The target was a bacterial D-ribose pyranase.

Target sequence: MKRTRLLNSELSYEISRIGHTASITLCDAGLPIPSGVKRIDLAIEEGYPTFLRTLDAILSELKVEEIVIASEIHDHNQMLFEQMMKLFEAHRMAPKITEVSHVEFKQRTQASEAIVRTGECTPYANVILKSGVVF

Starting nanobody, numbered sequentially along its chain: QVQLVETGGGLVQPGGSLRLSCTASGFTLGSGFAHWVRQAPGKGLEWLSGINESGSIKFYADSVKGRFTISRDNAKNTLYLQMNSLQPDDTAVYFCAKSVYDSRGSGRRYWGQGTQVTVSS

Computed backbone of the complex, before any changes:
């Protein structure tokens, strides 16, 4: 029996399948999700599950070597950015950080293997998680 | 009466180095993360680097990773940015920024006035 925090079977399955050029997007409740991308909708109500708790569970099973975030987070949700960086360090990760406009961010989510929707209601609470090179 | 003051900007040739300082007054810089941002002529703000309260966690935008080093001295209430291998596209006004959060997580952001860095041959 697994002793990890991640119990969601669909998300655990996608994490186990992700390759070195693939990505999973973790998003707030408001991010538009393209119809051609697999949607894992965890949202139950406003604020639940939170972005950070969902990310923490994902990082227990996924080694992330690059992230993409919208640069607007620095103006509108800097606290979440800071807490996200603490979370990566708590998991002993130092991902490469790529910042793009929110418009470009939304376009890049179309290439994700799955988009995981949380109940997070704070703005720009979105991240594209890229697994690194696997050898 | 809360104030951040950046110093250390100037004119430097390509490949050169500068060390920026940001001193806080009216609040404690060591109470959370602090950041460096810049604004090049005609461009928006670009986040460069951040450091947590103890200095144990440092982050860099890909554009400056390996060339810039953030540090802090909490006893002096001062944040630093060591900039090496400067290039003309590093020309910008450089700002330090700090968000201060209350016990409920509600935040207020403070900015300095900025210091000009010009990299020109």
């Amino acid at each position: 029996m697994k002793r990890t925090r991640l119990l969601n079977s669909e998300l655990s399955y996608e994490i186990s399948r992700i390759g070195h050029t693939a990505s999973i997007t973790l998003c707030d409740a408001g991010l538009p999700i393209p119809s051609g991308v697999k949607r894992i909708d965890l949202a139950i109500e406003e604020g639940y599950p939170t972005f950070l708790r969902t990310l923490d569970a994902i990082l227990s099973e996924l080694k992330v070597e690059e992230i993409v975030i919208a640069s607007e987070i620095h103006d509108h949700n800097q606290m979440l950015f800071e807490q996200m960086m603490k979370l990566f360090e708590a998991h002993r990760m130092a991902p490469k950080i790529t910042e793009v406009s929110h418009v470009e961010f939304k376009q890049r989510t179309q290439a994700s293997e799955a988009i995981v929707r949380t109940g997070e209601c704070t703005p720009y609470a979105n991240v594209i998680l890229k697994s690194g090179v696997v050898f | 009466q809360v104030q951040l003051v950046e110093t250390g900007g100037g004119l430097v040739q390509p490949g050169g180095s500068l060390r920026l300082s940001c001193t806080a007054s009216g609040f404690t810089l060591g109470s959370g993360f602090a950041h460096w941002v810049r604004q090049a002529p005609g461009k928006g703000l670009e986040w460069l680097s951040g450091i947590n309260e103890s200095g144990s966690i440092k982050f860099y935008a890909d554009s400056v990773k390996g060339r810039f080093t953030i540090s802090r001295d909490n006893a002096k209430n001062t944040l630093y940015l060591q900039m090496n291998s400067l290039q003309p596209d590093d020309t910008a006004v450089y700002f330090c920024a700090k968000s201060v959060y209350d016990s409920r997580g509600s935040g207020r952001r403070y900015w300095g006035q900025g210091t000009q860095v010009t990299v020109s041959s």

All structures and all changes in binding came from computation, and none was measured.

## Candidate 1: Y101V

With Y101V in the binder's CDR3 loop, predicted affinity fell sharply. Tyr101 had rested against the target's Met79 and formed a hydrogen bond to its backbone. Valine is much shorter and has no hydroxyl, so it probably could do neither job, and the model found no reliable placement for the binder. The starting nanobody remained the working design.

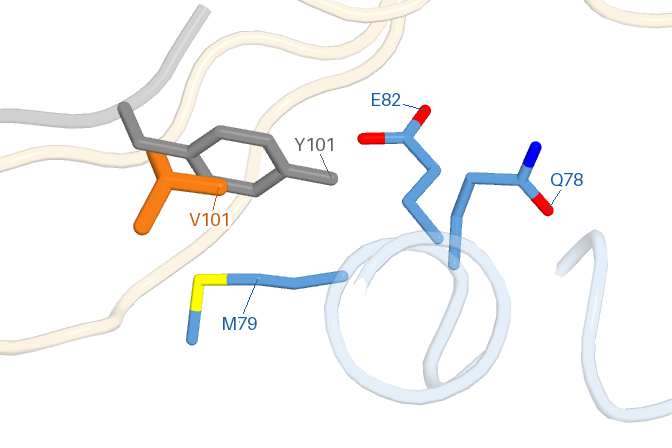
Y101V is overlaid on the earlier pose near target Gln78, Met79 and Glu82, with the old side chain gray, the new one orange and target residues blue. Dashes in these pictures mark polar contacts in a single prediction; the discussion ignores those that don't recur across predictions.

## Candidate 2: I57L

The CDR2 replacement I57L scored far below the working design. Ile57 had lain against Lys86 and Glu89 on a target helix, whereas the leucine variant had no dependable pose. The two side chains share their size and hydrophobicity, which suggests that the position of the branch mattered.

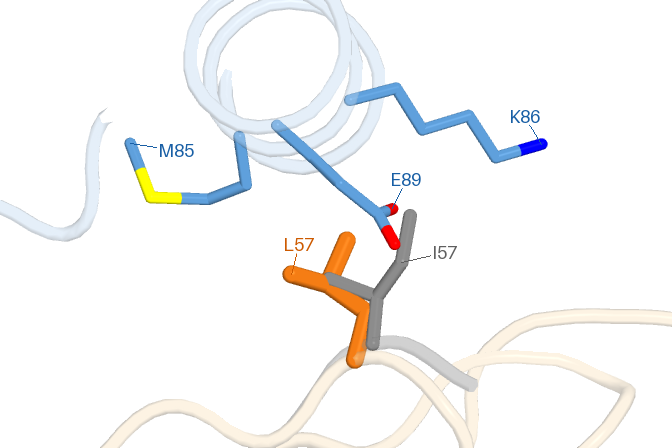
I57L is shown beside target Met85, Lys86 and Glu89.

## Candidate 3: I57K

I57K made the nanobody much less likely to bind, by the model. Lysine could in principle pair with the target's Glu89, but isoleucine's other neighbour there was the positively charged Lys86. No clear binding mode emerged, so repulsion and the loss of a compact nonpolar contact were only possible explanations.

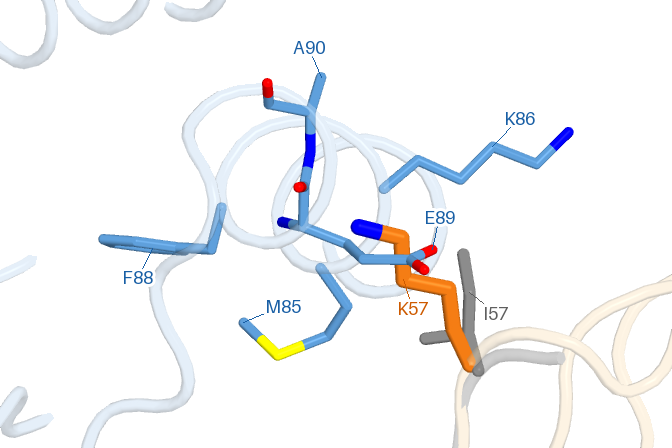
I57K is superimposed on the earlier pose among target Met85, Lys86, Phe88, Glu89 and Ala90.

## Candidate 4: R109H

R109H, in CDR3, was predicted to be severely damaging. Arg109 had formed a salt bridge with the target's Asp75 and a hydrogen bond to the backbone of its His74. Histidine is shorter and mostly uncharged at neutral pH, making it a doubtful substitute in those interactions, and the modelled complex became uncertain.

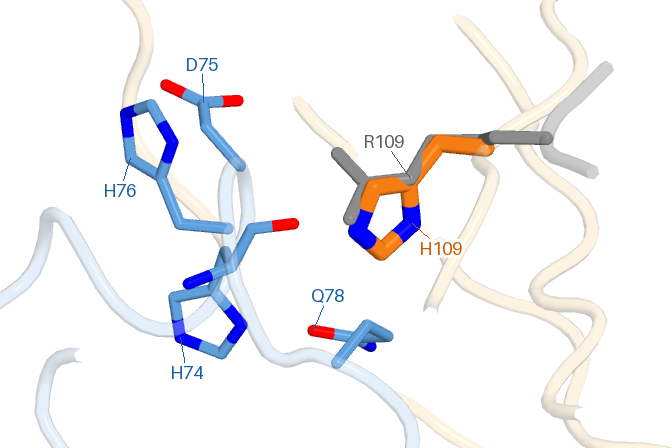
R109H is placed on the earlier pose near target His74, Asp75, His76 and Gln78.

## Candidate 5: F33R

The candidate carrying F33R in CDR1 was far inferior by the score. Phe33 had leaned on the target's Glu82 and Lys86, charged residues whose hydrocarbon stems can support a ring. Arginine offered a charge complementary to Glu82, yet the variant could not be placed with confidence. A flat, nonpolar face apparently suited this spot better.

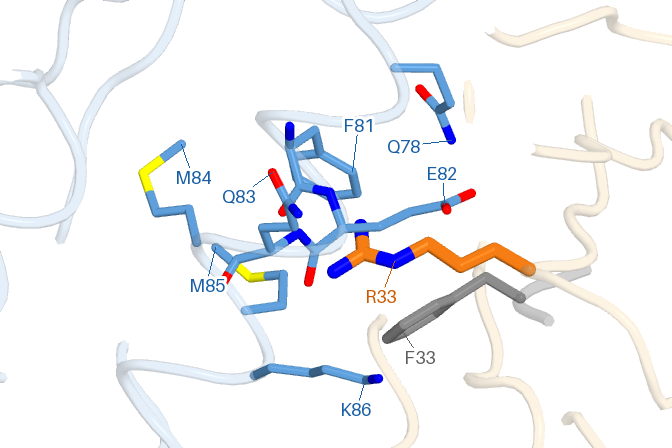
F33R is overlaid on the earlier pose beside target residues including Phe81, Glu82, Met85 and Lys86.

## Candidate 6: R109N

Predicted affinity fell steeply with R109N. Asparagine can form hydrogen bonds, but it lacks the reach and charge with which arginine had engaged the target's His74 backbone and Asp75. As with histidine, no trustworthy pose resulted, consistent with a need for a long, positive side chain.

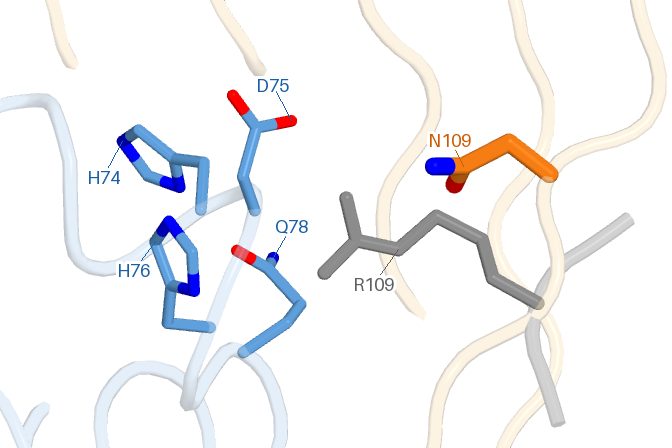
R109N appears with target His74, Asp75, His76 and Gln78.

## Candidate 7: I57N

I57N scored well below the working design, by a large margin. It put a polar amide where isoleucine had presented hydrocarbon to the target's Lys86 and Glu89, and the binder's position became unclear. Any hydrogen bonds available to the amide seemingly could not make up for isoleucine's fit.

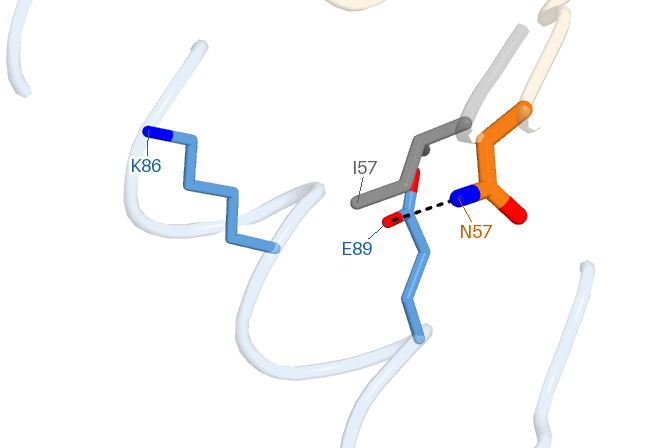
I57N is shown next to target Lys86 and Glu89.

## Candidate 8: E53Q

By the model, E53Q in CDR2 left the nanobody far less likely to bind. Glu53 had made a salt bridge with the target's Lys86. Glutamine keeps nearly the same shape while removing the charge, so the absence of a convincing pose pointed to a role for that charge in the starting design.

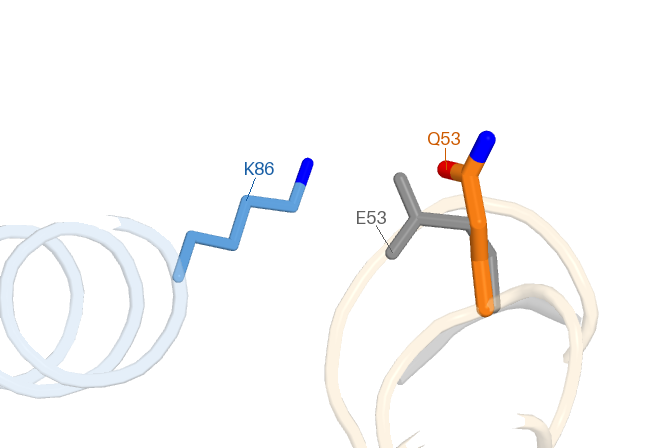
E53Q is superimposed on the earlier pose beside target Lys86.

## Candidate 9: H35R

The CDR1 replacement H35R was predicted to be highly damaging. His35 had nestled against the target's Gln78, Phe81 and Glu82, forming hydrogen bonds to Gln78 and Glu82. Arginine also donates hydrogen bonds, but it may have been too long for this space, and the model did not settle on a complex.

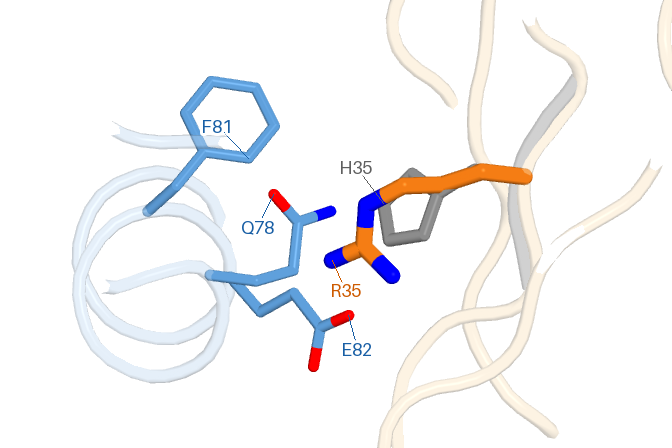
H35R is placed on the earlier pose among target Gln78, Phe81 and Glu82.

## Candidate 10: E53Y

E53Y was greatly inferior by the score. Tyrosine could not reproduce the glutamate's salt bridge to the target's Lys86, and its own contacts could not be reliably assigned. An amide and an aromatic ring had now fared alike, making lost charge the simplest shared explanation. The working design was still the starting sequence.

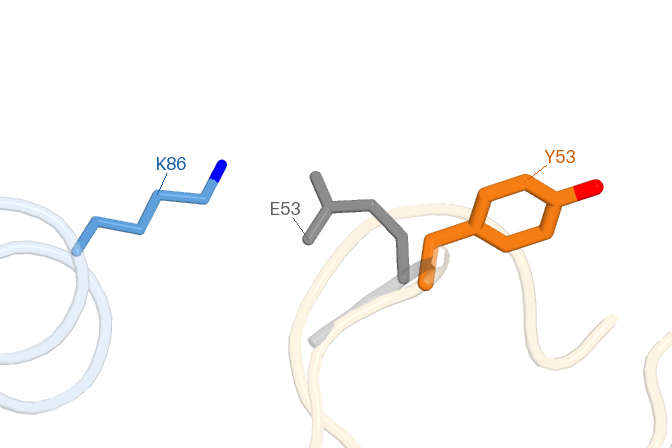
E53Y is overlaid on the earlier pose next to target Lys86.

## Candidate 11: S31D

With S31D in CDR1, predicted affinity rose sharply. Neither Ser31 nor Asp31 kept a steady contact with the target, so direct contacts did not explain the gain. Aspartate might have influenced the loop's shape or the binder's longer-range electrostatics, but both ideas were conjecture. S31D entered the working design.

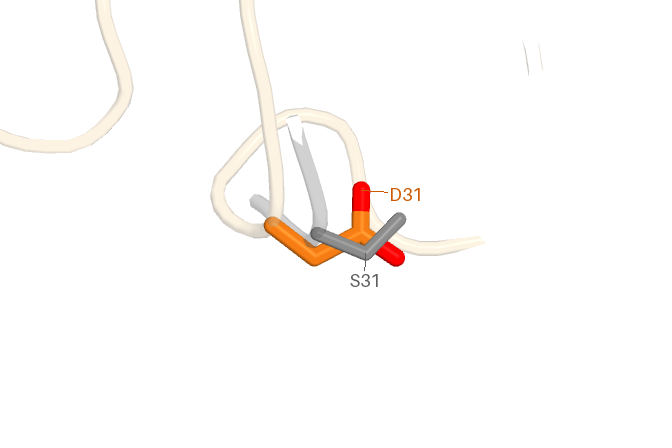
S31D is shown with no target residue near enough to be drawn.

## Candidate 12: S99M

S99M, in CDR3, scored above the working design and was kept alongside S31D. Ser99 had only grazed the target's Gln78 and Glu82, whereas Met99 packed against both. The longer, flexible side chain plausibly filled space along the helix that serine had left open.

Contacts changed elsewhere too. The binder's His35 gained contact with target Met85, and its Asn52 came to touch and hydrogen-bond with target Glu89. Meanwhile, binder Lys65 lost a hydrogen bond to the backbone of target Ala94, and binder Tyr101 lost both its bond to the Met79 backbone and its packing against Glu82. The gain may have reflected this whole adjustment.

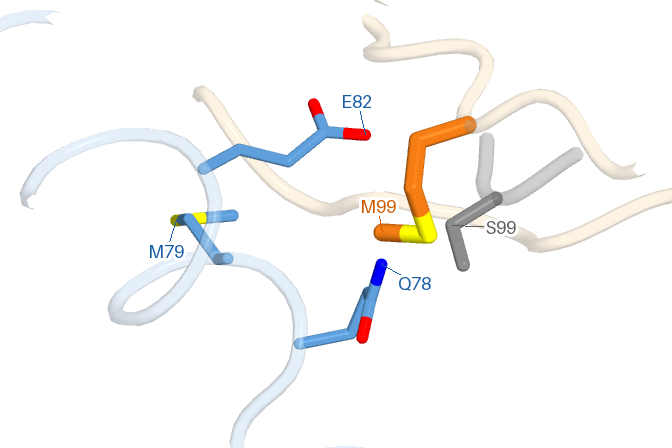
S99M appears beside target Gln78, Met79 and Glu82.

## Candidate 13: F33G

F33G brought a large fall in predicted affinity. In the working design, Phe33 covered the target's Glu82, Met85 and Lys86. Glycine removed that side chain entirely and may also have loosened CDR1, either of which could account for the lack of a well-defined pose.

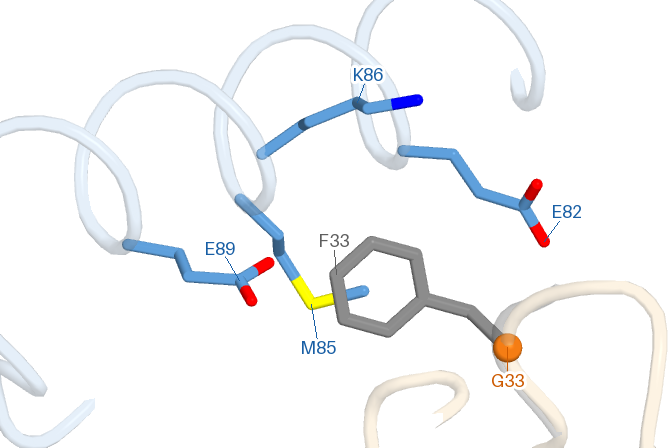
F33G is superimposed on the earlier pose near target Glu82, Met85, Lys86 and Glu89.

## Candidate 14: F33Y

F33Y was predicted to be advantageous, and it joined S31D and S99M in the working design. Tyr33 preserved the ring's contacts with the target's Met85 and Lys86, gave up the one with Glu82, and added a hydrogen bond to Glu89. Tyrosine probably suited this part of the helix because it could cover nonpolar surface while offering a hydroxyl to a carboxylate at the edge.

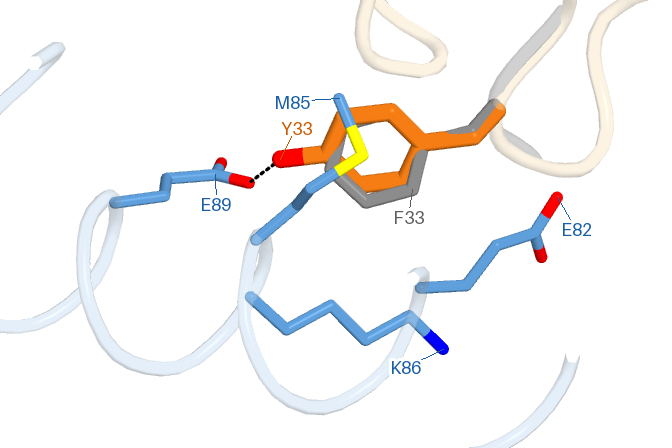
F33Y is shown with target Glu82, Met85, Lys86 and Glu89.

## Candidate 15: Y33K

The Y33K candidate was much less likely to bind, by the model. Lysine might have replaced tyrosine's hydrogen bond to the target's Glu89 with a salt bridge, but it had no ring to lay over Met85 and Lys86, and no credible pose was found. Together with arginine and glycine, it suggested that position 33 needed an aromatic side chain.

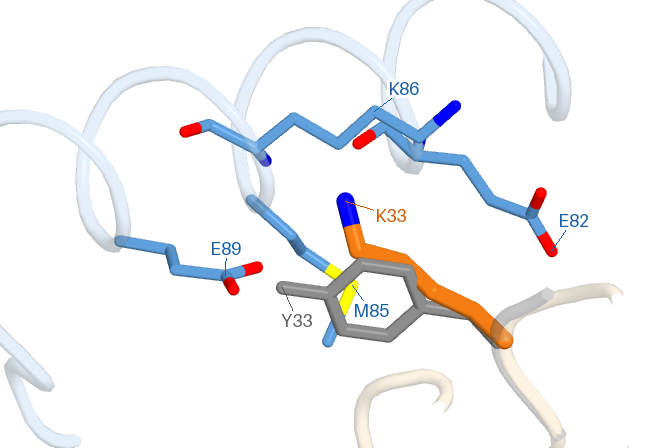
Y33K is placed on the earlier pose beside target Glu82, Met85, Lys86 and Glu89.

## Candidate 16: F59Y

In CDR2, F59Y scored far below the working design. Phe59 had occupied a largely hydrophobic patch formed by the target's Met85, Phe88, Ala94, Pro95 and Ile97, where helix, loop and strand meet. With tyrosine, the binding mode was unresolved. Its hydroxyl may have lacked room or a hydrogen-bond partner, whereas the same addition at position 33 had found one in the target's Glu89.

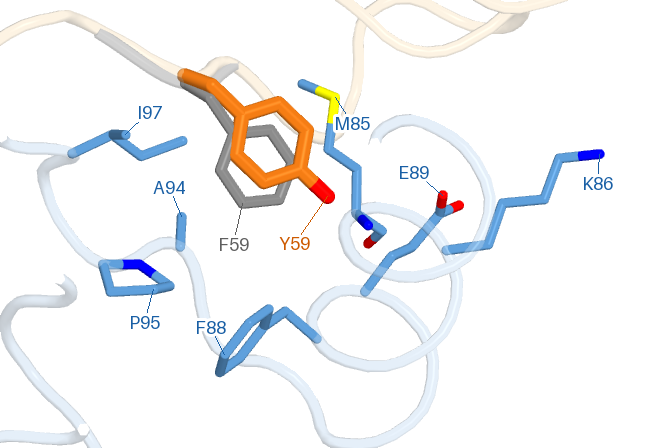
F59Y is overlaid on the earlier pose among target residues including Met85, Phe88, Ala94, Pro95 and Ile97.

## Candidate 17: I57R

I57R was predicted to be strongly damaging. Ile57 had sat against the target's Glu89, but in a shifted pose Arg57 touched Ala94 and formed a hydrogen bond to the Pro95 backbone. The binder's His35 regained packing and a hydrogen bond with target Gln78, and its Glu53 recovered the salt bridge to Lys86.

However, His35 lost contact with the target's Phe81 and Met85, and the binder's framework residue Trp47 also left Phe81. The new polar interactions apparently did not repay the lost hydrophobic packing, and isoleucine was retained.

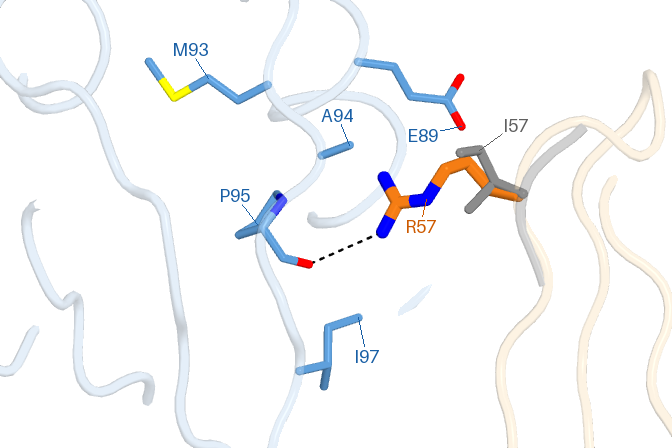
I57R is shown near target Glu89, Met93, Ala94, Pro95 and Ile97, with the old binder superimposed on the new pose.

## Candidate 18: F59G

By the score, F59G was far inferior to the working design. Where phenylalanine had spanned the hydrophobic patch, glycine merely brushed the target's Ile97, and the binder moved. Its Tyr33 gained contact with target Phe81 but lost Lys86 and the hydrogen bond to Glu89, while its His35 came away from Phe81.

Binder Ser54 now bonded to target Glu89, and binder Ile57 reached Met85, but these contacts seemingly could not compensate. The ring at position 59 probably helped to hold the rest of the interface in register, and it stayed.

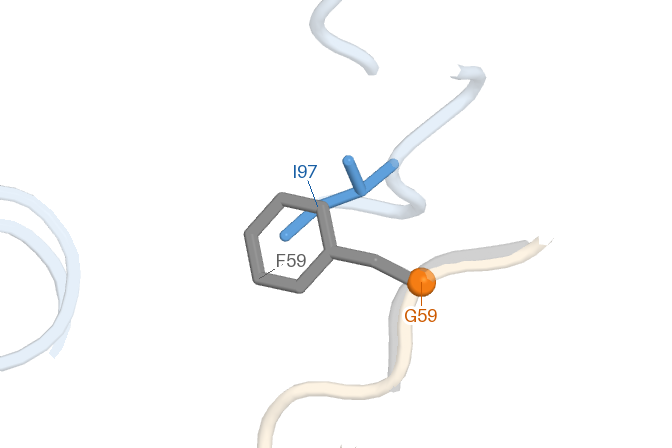
F59G is shown beside target Ile97, with the old binder overlaid on the new pose.

## The final design

The best design overall carried S31D, F33Y and S99M. It scored far above the starting nanobody, and its interface was predicted with confidence.

Final sequence: QVQLVETGGGLVQPGGSLRLSCTASGFTLGDGYAHWVRQAPGKGLEWLSGINESGSIKFYADSVKGRFTISRDNAKNTLYLQMNSLQPDDTAVYFCAKMVYDSRGSGRRYWGQGTQVTVSS

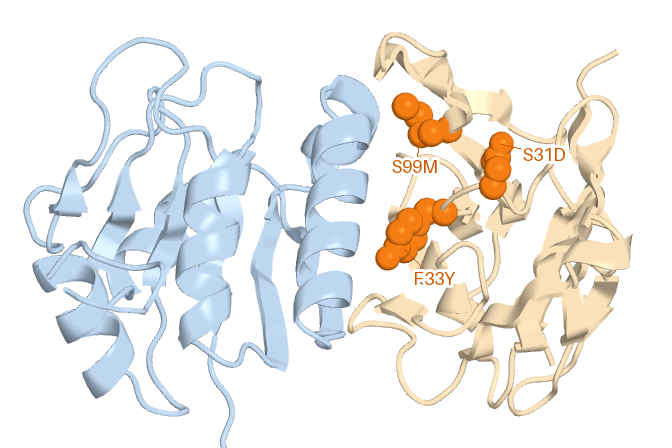
The whole final complex is shown with the target pale blue, the binder pale orange and the side chains changed by S31D, F33Y and S99M as orange spheres.

## What the target wanted from a binder

The predictions favored aromatic side chains over the target's nonpolar surface. Binder Phe59 suited the patch around Met85, Phe88 and Ile97, while Tyr33 covered Met85 and Lys86 and bonded to Glu89. The framework contributed as well, although no replacement tested it. Its Trp47 lay against the target's His74, Phe81, Ile97 and Glu99, its Tyr60 and Asp62 made backbone hydrogen bonds with Ile97, and Asp62 formed a salt bridge with target Lys96.

Along the helical surface, the model preferred binder side chains of particular reach and shape: histidine at 35 against target Phe81, Glu82 and Met85, isoleucine at 57 against Glu89, methionine at 99 against Gln78 and Glu82, tyrosine at 101 beside Met79 and Glu82, and arginine at 109 reaching the His74 backbone. Aspartate was favored at 31 without a steady contact. Glutamate was preferred at 53 in the starting design, but in the final complex it lay near the like-charged Glu89 of the target without its salt bridge, so that preference might not have carried over.

The predictions argued against removing the rings at 33, 59 or 101, adding a hydroxyl at 59, shortening Arg109, or exchanging Ile57 even for leucine. They also disfavored the positive side chains tried at 33, 35 and 57, despite the target's nearby glutamates. The favored replacements within the interface filled space or added a hydrogen bond while keeping most of the existing packing.